# Side chains at the interface of a minibinder and a DUF6888 protein

Our target was a DUF6888 domain-containing protein from Cyanophyceae.

Target sequence: MPTVEQAFACVRVFSMLSTGYQPVHLFRYNPKTGIIYILAGVTESIEILIPPDGEWEFVYYDET

Starting sequence of the 90-residue minibinder: SSYYEYYFASIIAGIDENGNYIYFIAFEIDDKYLVFQIKTDKNDNILKDSSSLVDYDELKKLLDEFFEKAGDKIIIVFDPDGKYIKIIKN

Backbone model:
Amino acid sequence: MPTVEQAFACVRVFSMLSTGYQPVHLFRYNPKTGIIYILAGVTESIEILIPPDGEWEFVYYDET
Amino acid sequence: SSYYEYYFASIIAGIDENGNYIYFIAFEIDDKYLVFQIKTDKNDNILKDSSSLVDYDELKKLLDEFFEKAGDKIIIVFDPDGKYIKIIKN
């Protein structure tokens, strides 16, 4: 189940996306890993992971 | 990954009568709702938090209580589709 840290991270992430006028397309929770996944943006190119400790991050592609 | 359930967030933020930020965050799991209620200061320090797993009727009661605390000072509301409804600025 989501943690309080993940719940508050959702507030921060959704607030950031809303301020940038970025729609949220998908919100999923994986109970096996405990990770929240968010897909957002008009081009569906914004991917965010929120792990159980609430330390969210953008999904990176290798840029090297 | 394979799992039975999707959580979806409903997020409401407001300001209580003491000027603290208050948050109502609900995730749906099966036919129930995991509700977090969080109070912070202006620097996002968590002052108080609670969680409960409730049915729809209890969710409505908790939501009504939250709106009573916030009064007319609602900052953000996200609906189940992730669209915000209103941002109220100070």

Nothing was measured in the lab: every structure and every effect was a computer prediction.

## 1. Mutant F36N

We began on the binder's third strand, where F36N was predicted to destabilize the complex severely. In the parent sequence, the phenylalanine ring lay against target T3, V4 and A7. The mutant could not be placed reliably on the target, so the explanation was an inference: a small, polar amide probably made a poor substitute for a broad, nonpolar ring. F36 stayed.

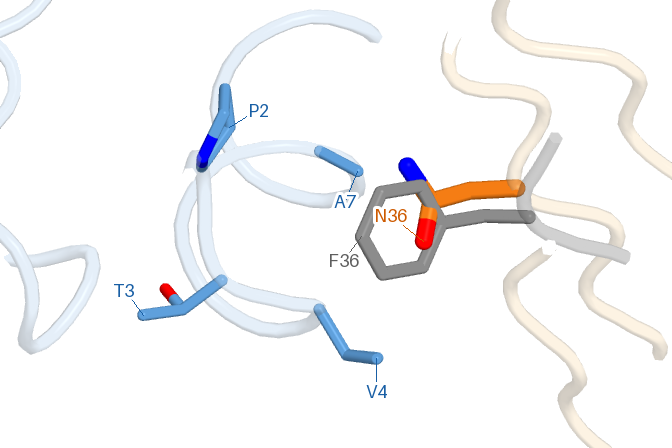
Binder mutation F36N beside target P2, T3, V4 and A7, with the old side chain in gray, the new one in orange and target residues in blue. In every panel, a dashed line is a polar contact in that particular model; the description keeps to bonds found in a majority of the models.

## 2. Mutant I25A

On the second strand, I25A gave a less stable predicted complex and was dropped. The isoleucine had reached A7 and V11, a turn apart on a target helix. There was no trustworthy pose for the mutant, but trimming that side chain to a methyl group plausibly left a gap against the helix.

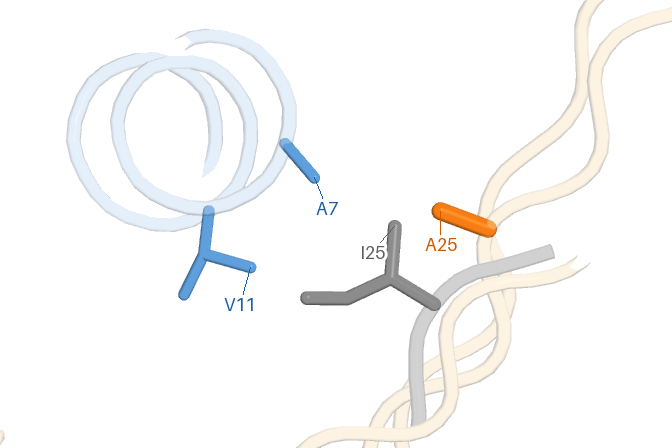
Binder mutation I25A with target A7 and V11.

## 3. Mutant F27H

Further along that strand, F27H was predicted to destabilize the complex strongly. Binder F27 had nestled among P2, A7, C10 and the target's own F27. The mutant's binding mode was uncertain, although the chemistry suggested a reason: histidine kept a ring but brought nitrogens that would need hydrogen-bond partners in this greasy spot. The parent sequence stood.

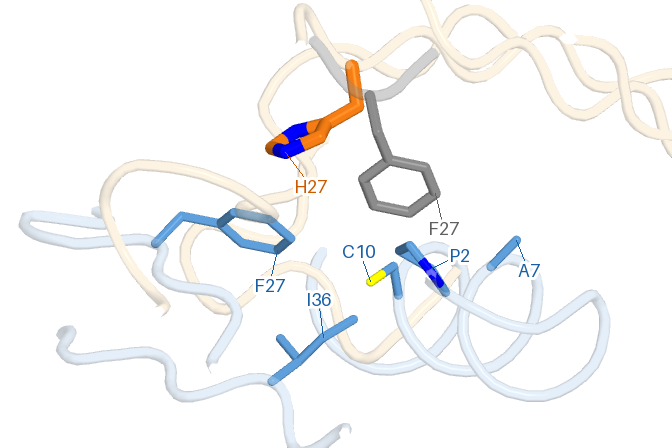
Binder mutation F27H, overlaid on the parent's pose, with target P2, A7, C10, F27 and I36.

## 4. Mutant I87V

I87V, in the binder's second helix, left predicted stability essentially unchanged. Neither isoleucine nor valine touched the target consistently. Nearby, binder I85 picked up a contact with target S18, but that brought no clear benefit, and the mutation was not kept.

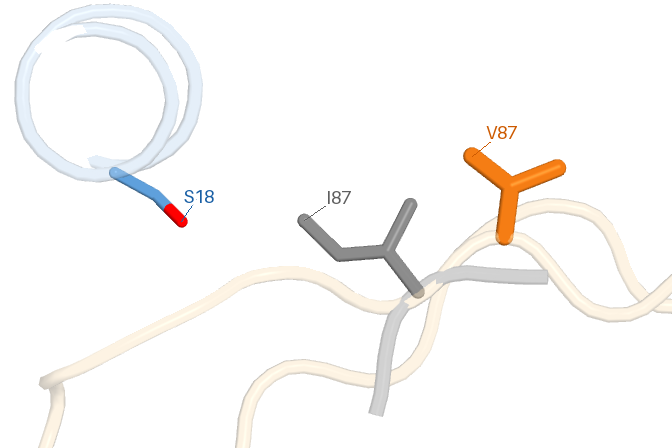
Binder mutation I87V, shown with target S18.

## 5. Mutant I11L

On the first strand, I11L was predicted to stabilize the complex greatly. Isoleucine had touched target C10, V11 and F14, whereas leucine touched only F14, so the local contacts alone did not explain the gain.

The whole binder had shifted, however. Its Y7 now made a backbone-to-backbone hydrogen bond with target Y29 and leaned on target P31, while binder Y6 replaced Y3 against target N30. In exchange, binder Y23 lost target F8, and binder I25 lost target V11. Moving the side chain's branch point outward may have let the first strand settle alongside the target's strand. This mutant became the parent sequence.

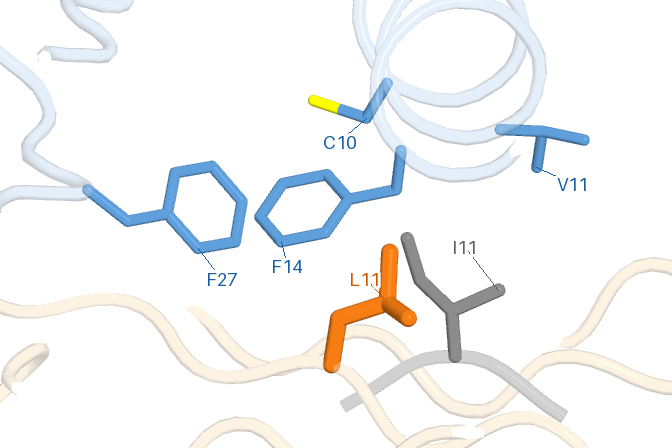
Binder mutation I11L among target C10, V11, F14 and F27.

## 6. Mutant D49Y

The modelled complex was about as stable with D49Y, on the fourth strand, as without it. In the new parent sequence, the aspartate rested against target F8. Tyrosine kept that contact and extended to target V4, but covering more surface did not translate into an advantage, so D49 remained.

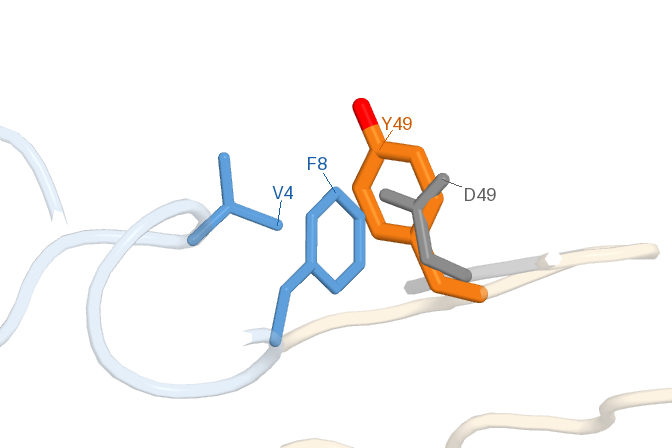
Binder mutation D49Y near target V4 and F8.

## 7. Mutant I25R

Back on the second strand, I25R was predicted to cause a large destabilization and was discarded. The isoleucine had sat against target A7, and with arginine no dependable arrangement of the complex emerged. A long, charged side chain was probably hard to bury there. Taken with the alanine mutant, this suggested a need for a medium-sized hydrophobic residue.

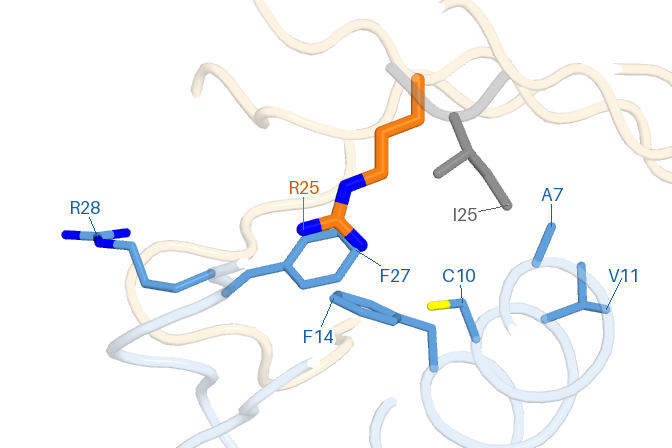
Binder mutation I25R, superimposed on the parent's pose, with target A7, C10, V11, F14, F27 and R28.

## 8. Mutant F36T

F36T sharply destabilized the predicted complex. The parent's ring spanned target P2, T3, V4 and A7, but threonine reached only A7, and its third-strand neighbor I38 lost touch with target V11. Both small, polar replacements had now fared badly, which pointed to the value of a large nonpolar surface at the start of the target helix. F36 was retained.

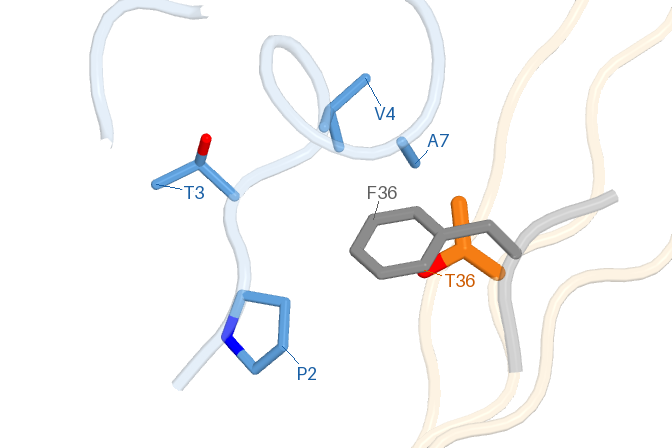
Binder mutation F36T facing target P2, T3, V4 and A7.

## 9. Mutant F8E

F8E, on the binder's first strand, was predicted to stabilize the complex. Phenylalanine had simply lain against target R28, whereas glutamate formed a salt bridge with it. Binder L11 also gained a contact with target F27. A polar partner probably suited the arginine's charged tip better than a hydrophobic ring had. The mutation was carried forward, so the parent sequence now held both I11L and F8E.

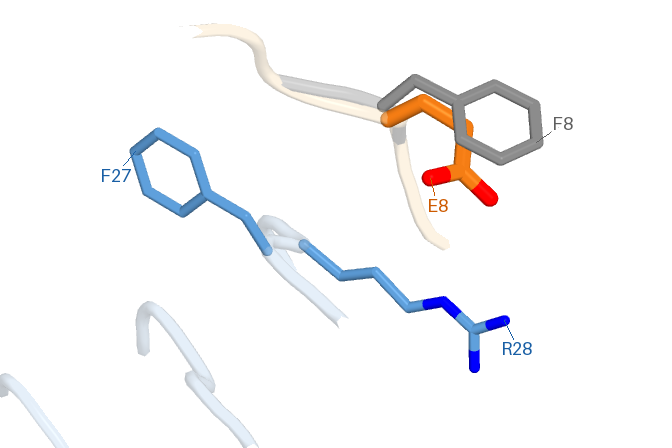
Binder mutation F8E next to target F27 and R28.

## 10. Mutant F78Y

Adding a hydroxyl on the fifth strand, with F78Y, made no real difference to predicted stability. Either ring contacted target F14 and the stretch from V24 to F27. Tyrosine added a hydrogen bond to the backbone of target H25, which perhaps only repaid the cost of taking the hydroxyl out of water. The parent sequence kept F78.

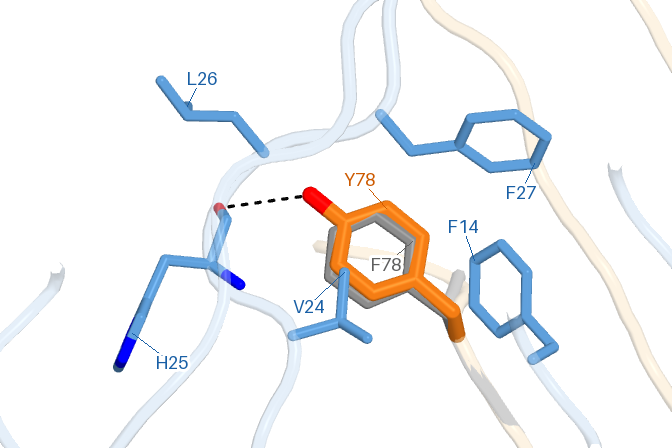
Binder mutation F78Y against target F14, V24, H25, L26 and F27.

## 11. Mutant I76T

On the same strand, I76T came out as neutral in the prediction and was not adopted. Isoleucine had rested on target F14 and S18, while threonine only grazed them. Since loosening those contacts cost so little, they seemed to contribute little to holding the complex together.

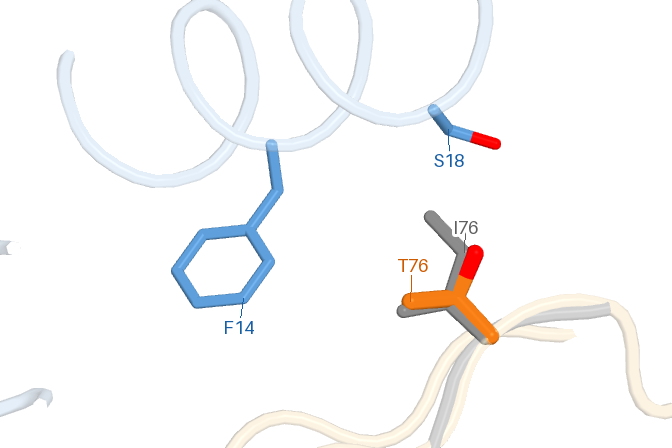
Binder mutation I76T with target F14 and S18.

## 12. Mutant D49Y

D49Y came up again, now in the parent sequence carrying F8E, and was predicted neither to stabilize nor to destabilize the complex appreciably. As before, tyrosine touched target V4 and F8 where aspartate had touched F8 alone. The extra reach had not helped in either background, and the aspartate stayed.

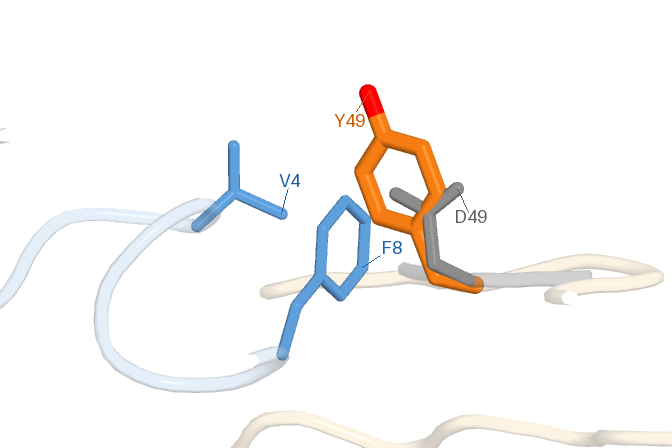
Binder mutation D49Y alongside target V4 and F8.

## 13. Mutant A9R

A steep loss of predicted stability followed from A9R, on the first strand. Alanine had tucked against target F27, and their backbones had shared a hydrogen bond. Arginine touched target F27 and R28, but the backbone bond was gone, as was the contact between binder L11 and target F27. The bulky side chain probably pried the paired strands apart. It was not kept.

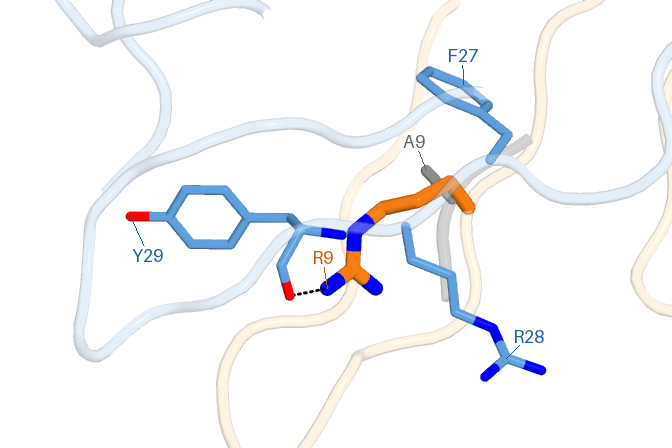
Binder mutation A9R beside target F27, R28 and Y29.

## 14. Mutant A9T

At the same position, A9T was predicted to destabilize the complex, though less than arginine had. Threonine preserved both the backbone hydrogen bond and the packing with target F27. Around target Y29, however, binder Y7 lost its packing and binder I29 came into contact. Even a modest branched side chain may have been enough to disturb the fit between the strands, and A9 remained.

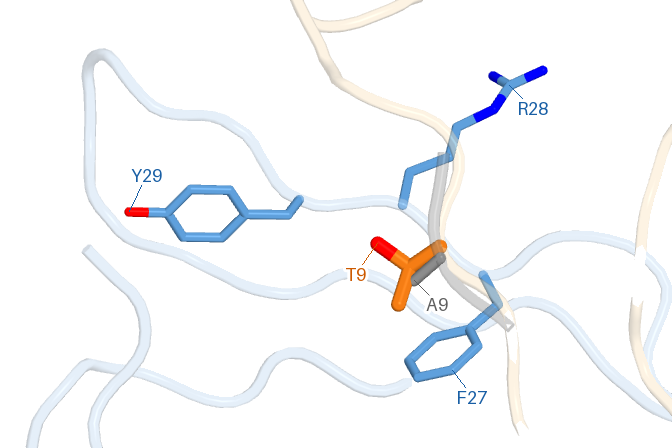
Binder mutation A9T with target F27, R28 and Y29.

## 15. Mutant F78L

With F78L, the modelled complex became less stable. Leucine still reached target F14, V24 and F27, but it missed H25 and L26, which phenylalanine had covered. Given that tyrosine had been tolerated, this site seemed to call for the breadth of an aromatic ring as well as hydrophobic character. The parent sequence was unchanged.

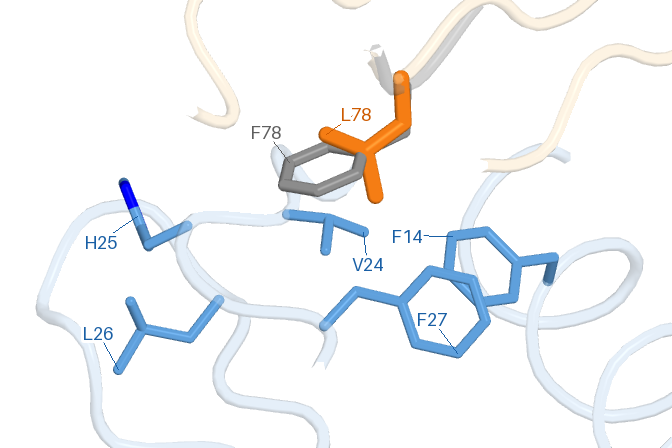
Binder mutation F78L among target F14, V24, H25, L26 and F27.

## 16. Mutant E8Q

Removing a charge with E8Q had little effect on predicted stability. The salt bridge to target R28 disappeared, and glutamine instead hydrogen-bonded to the backbone of target F27. That refined the lesson of F8E: a negative charge was apparently dispensable, and another polar interaction could serve about as well. Glutamate stayed in place.

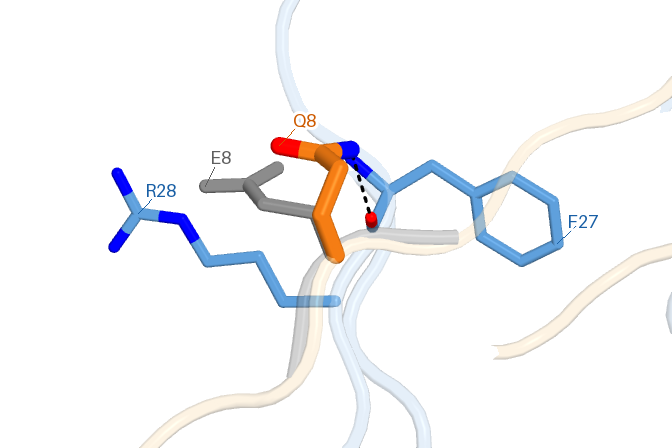
Binder mutation E8Q near target F27 and R28.

## 17. Mutant E8D

Shortening the same side chain, with E8D, left the complex about level with its parent in the prediction. Aspartate still formed the salt bridge with target R28, perhaps because the flexible arginine could accommodate either length. With no advantage to show, the mutation was set aside.

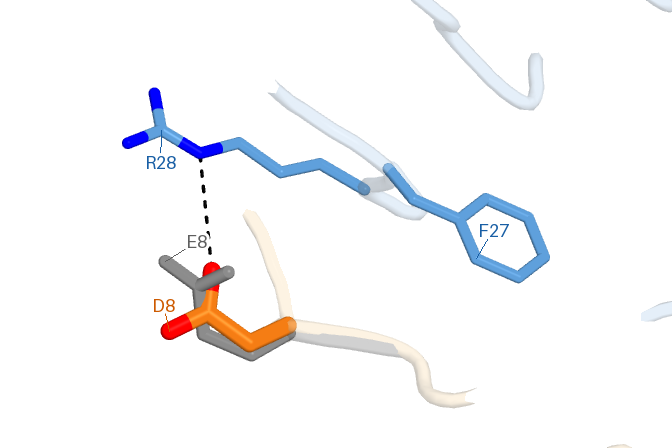
Binder mutation E8D beside target F27 and R28.

## 18. Mutant I76F

I76F was predicted to leave the stability of the complex much as it was. The ring touched target F14 but gave up isoleucine's contact with target S18. This fifth-strand position had thus accepted both a smaller polar residue and a larger aromatic one, and the parent sequence kept its isoleucine.

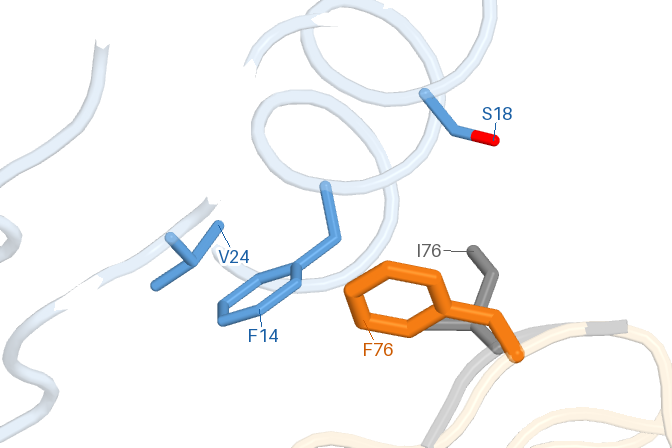
Binder mutation I76F with target F14, S18 and V24.

## What the predictions favored

The best design overall carried I11L and F8E. Its complex was predicted to be far more stable than that of the starting sequence, and its interface was modelled with confidence.

Final sequence: SSYYEYYEASLIAGIDENGNYIYFIAFEIDDKYLVFQIKTDKNDNILKDSSSLVDYDELKKLLDEFFEKAGDKIIIVFDPDGKYIKIIKN

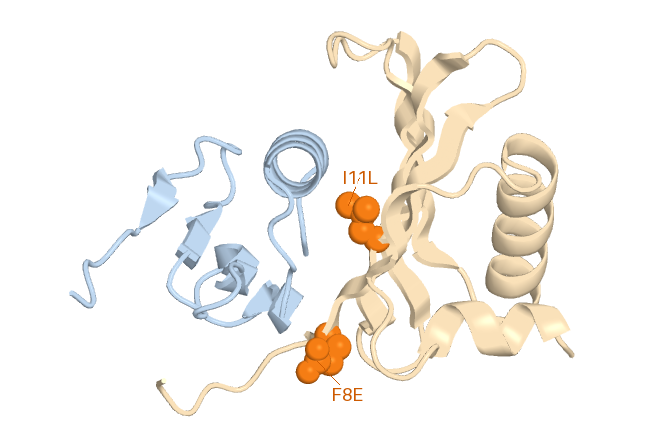
The whole final complex, with the target in pale blue, the binder in pale orange and the side chains changed by I11L and F8E as orange spheres.

So what did this target want from a binder? First, the predictions favored pairing between strands, with the backbones of binder Y7 and A9 hydrogen-bonded to those of target Y29 and F27. Along that binder strand, position 9 did best as a small alanine. Position 11 preferred leucine to isoleucine, and the leucine ended up against target C10, F14 and F27. Position 8, facing target R28, favored a polar side chain, with glutamate, aspartate and glutamine roughly equivalent.

Second, they favored hydrophobic cover over the target's helix and the surface beside it. That meant isoleucine at binder position 25, phenylalanines at 27 and 36, and either phenylalanine or tyrosine at 78. Binder positions 49, 76 and 87 were indifferent to the mutations tried.

The changes to avoid, by these predictions, were shrinking those hydrophobic anchors, replacing them with strongly polar or charged residues, and adding bulk at binder position 9, where the two backbones met.